The target is the large ribosomal subunit protein uL23 from Vesicomyosocius okutanii subsp. Calyptogena okutanii, and the binder is a nanobody. Every structure and outcome here is a computer's prediction about the interface, and none comes from an experiment.

Target sequence: MNQEKVLKTLLMPIVSEKMTMLSANNQYAFKVRMDSSKREIKAAVEILLGVNVENVTTLIVKGKKKIFKGRTGSRPNWKKAMVKVSAGQIIDVNRT

Starting nanobody: EVQLVESGGGLVQAGGSLRLSCVASGITDGLYNMAWYRQPPGNERDWVATIVGSLTYYADSVKGRFTVSRDNAKNTLYLQMNSLEPEDTATYYCWDYRRMIWGQGTLVTVSS

Structure prediction before any mutation:
Amino acid sequence: MNQEKVLKTLLMPIVSEKMTMLSANNQYAFKVRMDSSKREIKAAVEILLGVNVENVTTLIVKGKKKIFKGRTGSRPNWKKAMVKVSAGQIIDVNRT
Amino acid sequence: EVQLVESGGGLVQAGGSLRLSCVASGITDGLYNMAWYRQPPGNERDWVATIVGSLTYYADSVKGRFTVSRDNAKNTLYLQMNSLEPEDTATYYCWDYRRMIWGQGTLVTVSS
């Protein structure tokens, strides 16, 4: 099922104070699989959120280095996706 | 306002079972696509399962042991967890894709 692979592309939504400001401009951030493409990310967001995606931008976030018992290690790199959604399809929760 | 509240967590022996619930309040149009995530102590939050319409999807580590379901009449998402292992110890969160909100979390501890 191509849909199963697509849906597994979105690993985690990124929700922060900075992302709250981006949501006012119809932009949202996600942690995605390293092997994901912009096309897969677009499809996943459209299916899961029920919205139209105008643009997808990706970048690789470097894992932080750690030192443990005199040995250097690092957390894995991960891919971040920034997704712009069509106007009028804002995901509206907790509006007063 | 919309809130998600998880419950059903607790202490259970390895090999045991638990059923988690996630109740959505403040909604009038039913549950949409939903997911379960978990955050083991001292680690990042990881995806567990997603429900899209009638279709369900699972992380490889839980496939065959966990079942996600929902009851739209009760605005409730469930996670049935069987054959629990110590590695399943985590705070479990539900996620609403449409509203982009997390629940507060419910702690599951699996002892050996």

The site on the target includes helical residues E4, L7, K8, I47, L48 and L49, strand residues L11, M12, P13, Y28, F30 and K31, and loop residues such as V15 and I91. It is largely hydrophobic, with a few charges. Numbering is sequential along each chain and follows no antibody scheme. Every mutation is in the nanobody, and each mutant is compared with the template, the best design up to that point.

Q: In the starting design, W95 of CDR3 rests against target P13 and V15. What does W95Y do?

A: It is predicted to diminish binding. The tyrosine only grazes P13, and binder Y32 loses its contacts with target L49 and G50, although binder Y57 now reaches target Q3. The smaller ring may cover this hydrophobic patch less well in this design.

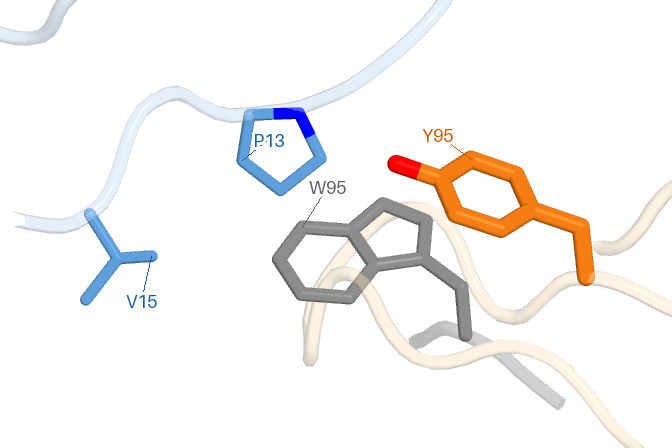
W95Y beside target P13 and V15, with the old side chain gray, the new one orange and the target's residues blue. These views use one predicted model apiece and draw its polar contacts as dashes; a bond that most other predictions lack is treated as absent in the text.

Q: In CDR2, Y57 lies against target E4 and L7, while Y58 brushes K8. How does Y57I/Y58F fare?

A: This is a predicted gain, and it becomes the template. I57 keeps E4 and L7 and adds K8, and the backbone of F58 hydrogen-bonds to K8. A compact, branched side chain may fit this helix better than a ring, but the two mutations cannot be credited separately.

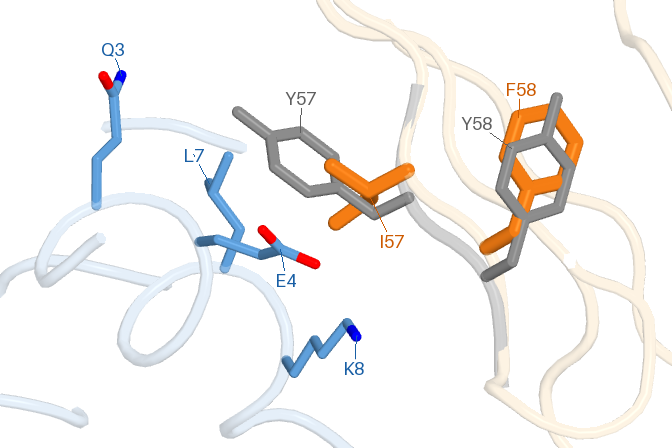
Y57I/Y58F with target Q3, E4, L7 and K8.

Q: N33 in CDR1 hydrogen-bonds to the backbone of target I47 and L48, and R98 in CDR3 hardly reaches I90. What follows from N33S/R98H?

A: The mutant is more likely to bind, by the model, and both mutations are carried forward. S33 keeps the bond to L48. H98 also bonds to the L48 backbone and lies against target L49 and I91. Histidine offers both a hydrogen-bond donor and a flat face for hydrophobic neighbors, a plausible advantage here, though serine may contribute too.

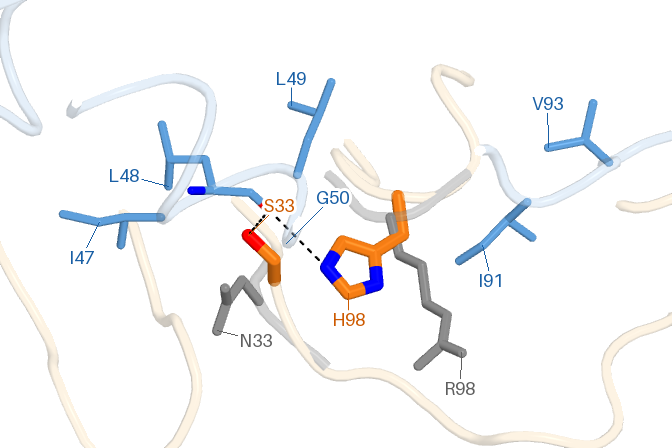
N33S/R98H with target I47, L48, L49 and I91.

Q: M100 in CDR3 touches target Y28. What is the effect of M100W?

A: Predicted binding is about the same, so methionine stays. The tryptophan spreads over target P13, Y28 and F30, while binder Y97 loses target L49. The extra coverage may be offset by that loss.

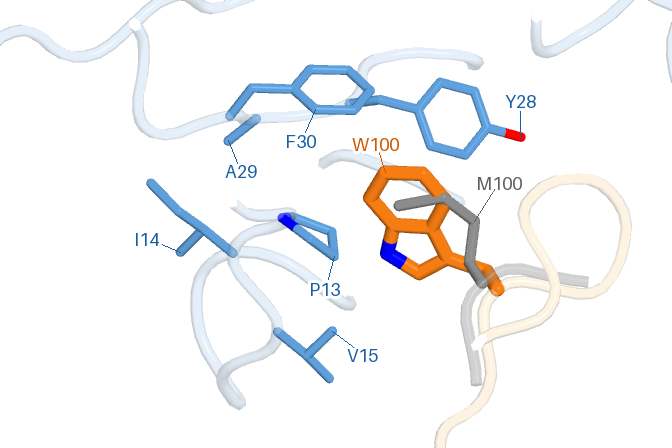
M100W with target P13, Y28 and F30.

Q: In CDR2, L55 sits against target Q3 and L7, and I57 against E4 and L7. What happens with L55H/I57D?

A: The result is a large predicted loss. H55 makes no lasting contact, D57 touches only target K8, and binder F58 loses its backbone bond to K8. Both mutations remove hydrophobic cover from L7, a likely cost, and the aspartate also brings a negative charge toward target E4.

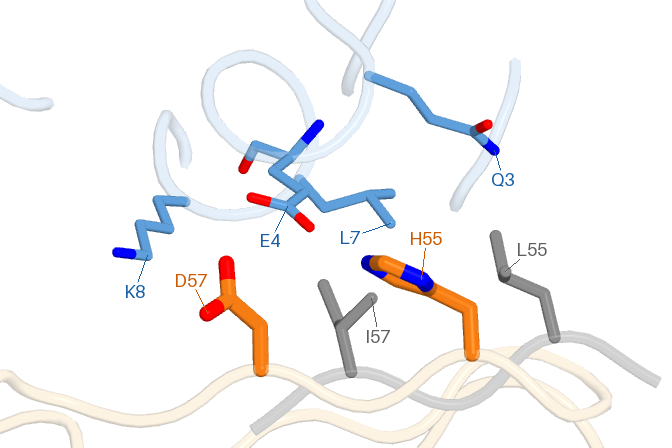
L55H/I57D with target Q3, E4, L7 and K8.

Q: Y97 in CDR3 covers target L48 and L49. Its neighbor H98 bonds to the L48 backbone and touches L49 and I91. How does Y97M/H98V compare?

A: It is far less likely to bind, by the model, which cannot place the nanobody with confidence. There are therefore no new contacts to interpret. Valine's side chain cannot hydrogen-bond and both rings are gone, but either mutation could be responsible.

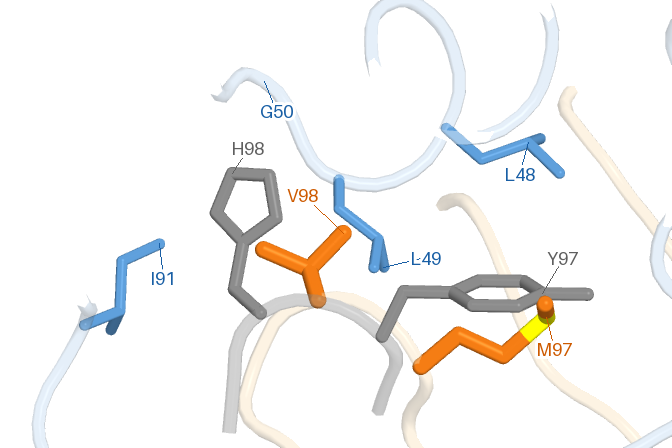
Y97M/H98V with target L48, L49 and I91.

Q: The template's M100 contacts target Y28. What does M100I do?

A: It leaves predicted binding essentially level and is not kept. Isoleucine touches Y28 as methionine does. Together with the tryptophan result, this suggests that the position accepts hydrophobic side chains of quite different shapes.

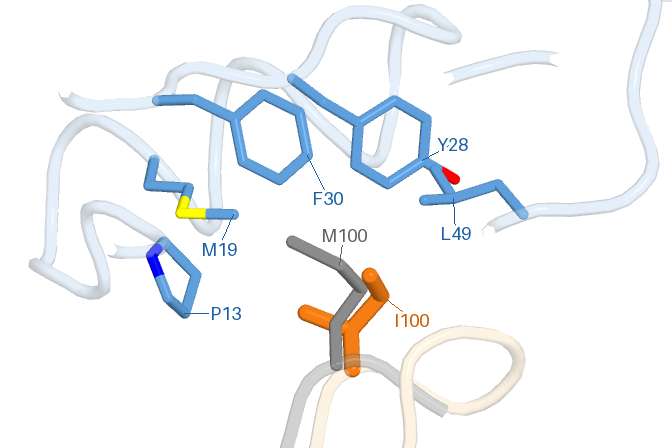
M100I with target Y28, F30 and L49.

Q: T50 in CDR2 makes only glancing contact with target L48. What comes of T50K?

A: It is predicted to boost binding, and K50 joins the template. The lysine hydrogen-bonds to the backbone of target L7 and L10, and binder W47 picks up target L11. Binder F58 loses its bond to K8, and W95 loses target V15. Backbone carbonyls near the end of a helix often lack partners, and lysine probably has the reach that threonine lacks to satisfy them.

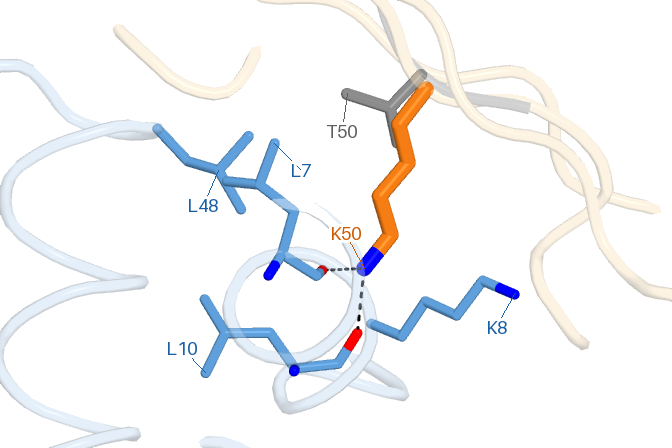
T50K with target L7, K8, L10 and L48.

Q: R99 in CDR3 skims target I91 and V93. What is the outcome of R99K?

A: The prediction hardly moves, and arginine remains. The lysine is just as peripheral, brushing target D92 and V93. Exchanging one long, positive side chain for another probably matters little at the rim of the interface.

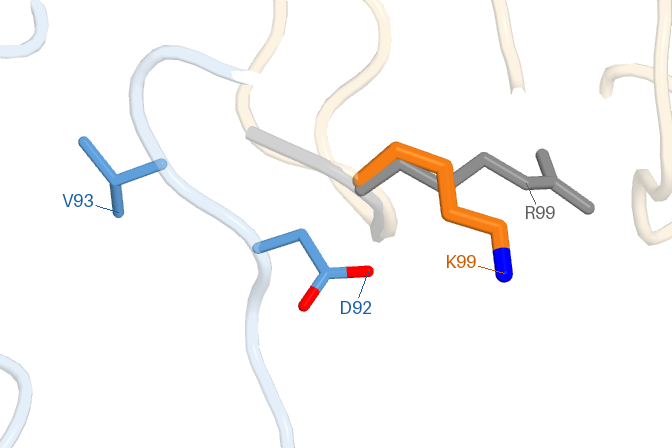
R99K with target D92 and V93.

Q: K50 bonds to the backbone of target L7 and L10, while H98 bonds to that of L48 and touches L49. How does K50Q/H98T fare?

A: It is predicted to diminish binding sharply. Q50 lies against target L48 and T98 against V93, and neither keeps its backbone hydrogen bonds. Those bonds are the likely loss, since both replacements are polar but may lack the reach or geometry needed. The share due to each is unknown.

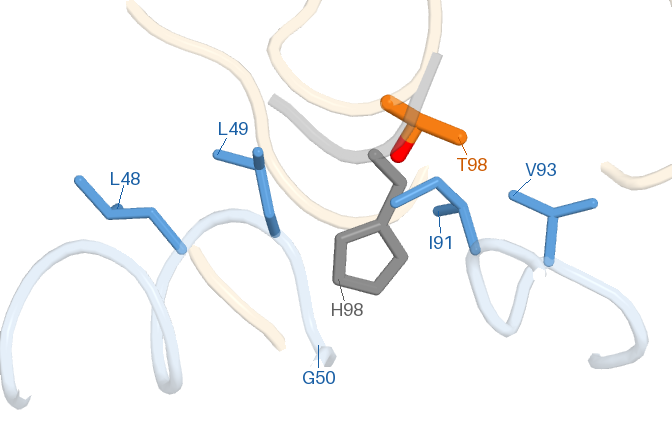
H98T with target L48, L49, I91 and V93.

Q: In CDR3, Y97 rests on target L48 and L49, and M100 now lies against F30 and L49. What does Y97I/M100L do?

A: It brings a large predicted loss. I97 still touches both leucines, and L100 meets target Y28 and L49. Binder H98 moves its hydrogen bond from the backbone of target L48 to that of L49. Because position 100 tolerates other hydrophobic residues, suspicion falls on losing the tyrosine, whose ring may help position the loop. No single mutant confirms this.

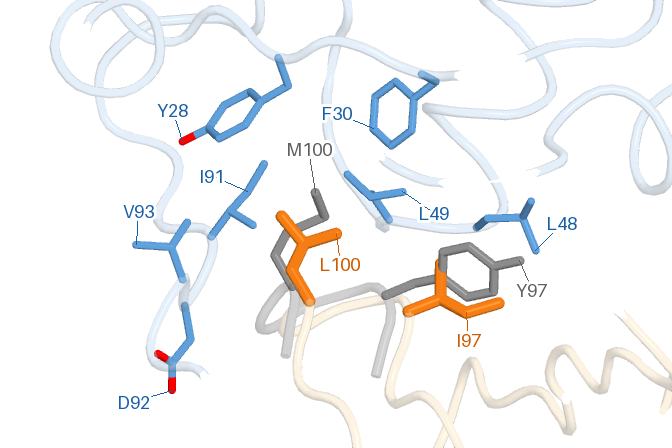
Y97I/M100L with target Y28, F30, L48 and L49.

Q: In CDR2, V52 nestles against target I47 and L48, and I57 against E4, L7 and K8. What happens with V52Y/I57R?

A: By the model, the mutant is much less likely to bind, and no reliable arrangement of the complex emerges. Tyrosine may crowd the space that valine fills, and arginine would put a positive charge near target K8. Without a trustworthy structure, both ideas are conjecture.

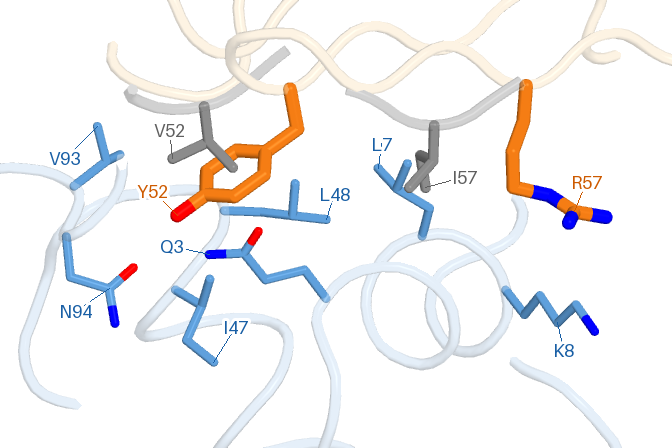
V52Y/I57R with target L7, K8, I47 and L48.

Q: V52 contacts target I47 and L48, and R99 lightly touches I91 and V93. How does V52F/R99Y compare?

A: Binding is predicted to diminish. F52 keeps I47 but loses L48, while Y99 stays as marginal as the arginine. The framework salt bridges from binder D60 to target K8 and from binder K63 to target E4 also disappear. The ring at 52 may nudge the nanobody out of position, although its effect is not isolated.

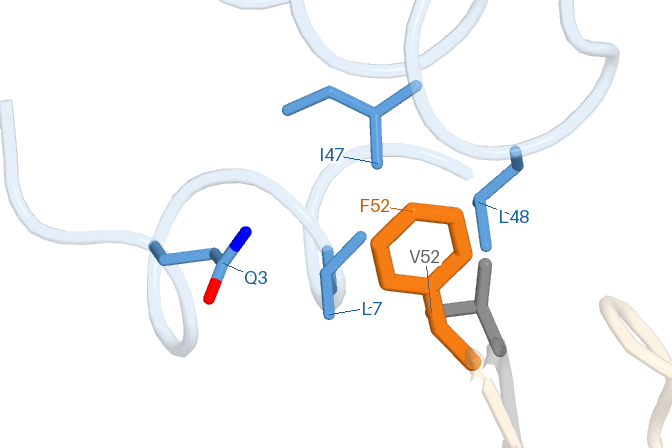
V52F with target L7, I47 and L48.

Q: K50 donates hydrogen bonds to the backbone of target L7 and L10. What is the effect of K50R?

A: It gives a predicted loss. Arginine makes the same backbone bonds, but binder W47, V52 and I57 lose target L11, L48 and K8, respectively, while W95 regains V15. Its broader head probably disturbs the surrounding fit, so the right charge and bonding partners appear insufficient by themselves.

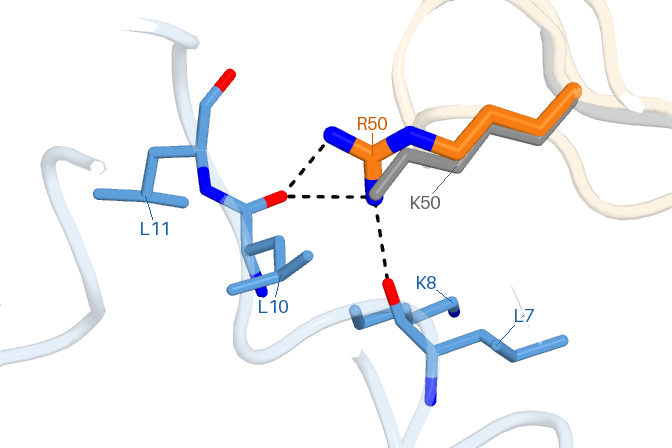
K50R with target L7, K8, L10 and L11.

Q: V52 sits against target I47 and L48, and W95 against P13. What follows from V52L/W95L?

A: The model rates this mutant less likely to bind. L52 touches L7 and I47 but leaves L48, and L95 keeps P13. Binder H98 loses its bond to the L48 backbone. Every larger residue tried at 52 appears in a losing mutant, which suggests limited room, but each comes with a second mutation.

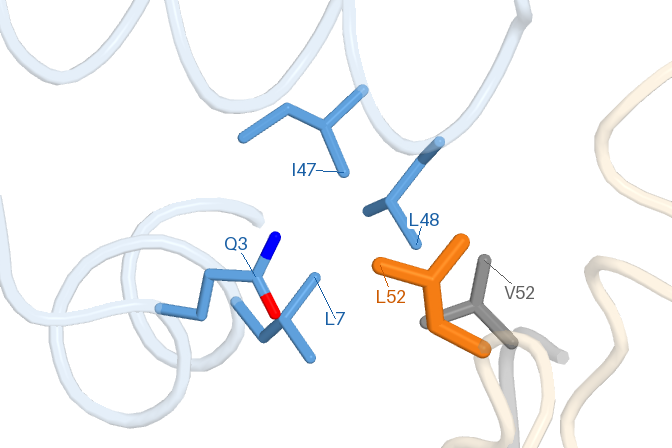
V52L with target L7, I47 and L48.

Q: F58 now only grazes target K8, and W95 rests on P13. What does F58E/W95Y do?

A: The prediction is roughly unchanged, and the template stands. E58 remains at the fringe of K8 without forming a salt bridge, and Y95 keeps P13. W95Y alone is a predicted loss in the starting design, so its cost may depend on context: this template's tryptophan has no V15 contact to give up. The glutamate could also be compensating.

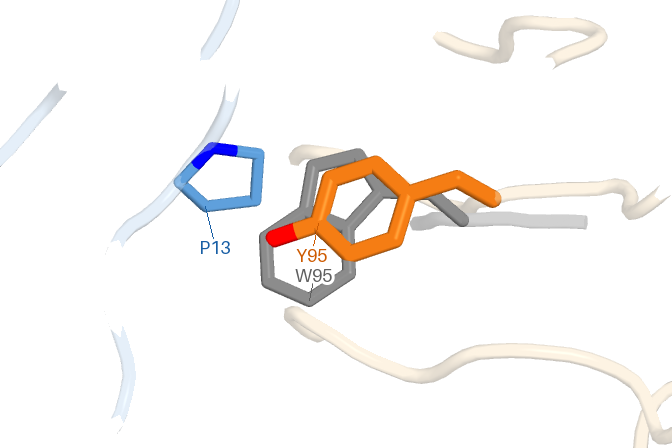
W95Y with target P13.

Q: S33 in CDR1 hydrogen-bonds to the backbone of target L48. How does S33W fare?

A: The predicted loss is large. Tryptophan leans on L48 without making the bond, and target L7 loses binder L55 while gaining V52. A bulky ring probably both removes a useful polar contact and displaces the neighboring CDR2.

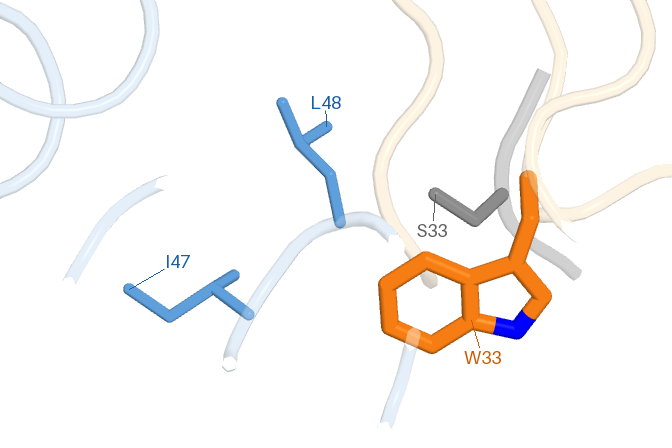
S33W with target I47 and L48.

The best design overall carries N33S/T50K/Y57I/Y58F/R98H. By the model, it is far more likely to bind than the starting nanobody, and its predicted interface is moderately confident.

Final nanobody: EVQLVESGGGLVQAGGSLRLSCVASGITDGLYSMAWYRQPPGNERDWVAKIVGSLTIFADSVKGRFTVSRDNAKNTLYLQMNSLEPEDTATYYCWDYHRMIWGQGTLVTVSS

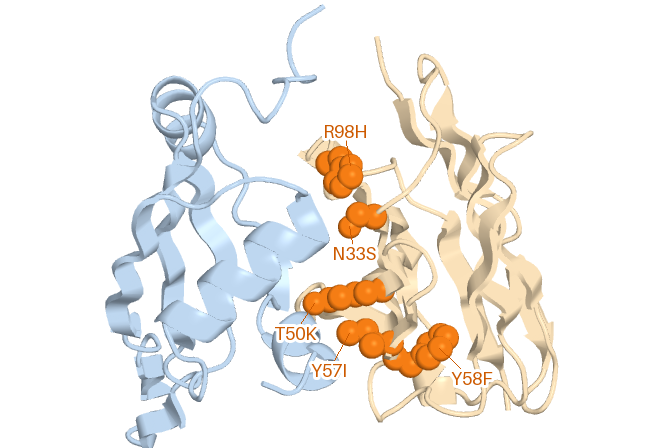
The whole final complex, with the target pale blue, the binder pale orange and the side chains that differ from the start as orange spheres.

The predictions favor a binder that pairs hydrogen bonds to the target's backbone with a close hydrophobic fit. Lysine at binder position 50, reaching the backbone of target L7 and L10, is the one gain traced to a single mutation. Small, polar S33 and the ring of H98 bond to the backbone of target L48. Around them, the favored residues are aliphatic L55 and I57 over target L7, compact V52 against I47 and L48, and aromatic Y97 over L48 and L49.

Binder Y37, R45, W47, W95 and W102 cover the target strand from L11 to P13, and binder E44, D60 and K63 form salt bridges with target K31, K8 and E4, respectively. Position 100 accepts varied hydrophobic side chains, and positions 58 and 99 seem to contribute little through their side chains.

The predictions argue against bulk at 33 and arginine at 50. With less certainty, because the mutations come in pairs, they also disfavor larger residues at 52, polar or charged ones at 55 and 57, and removing the rings at 97 and 98.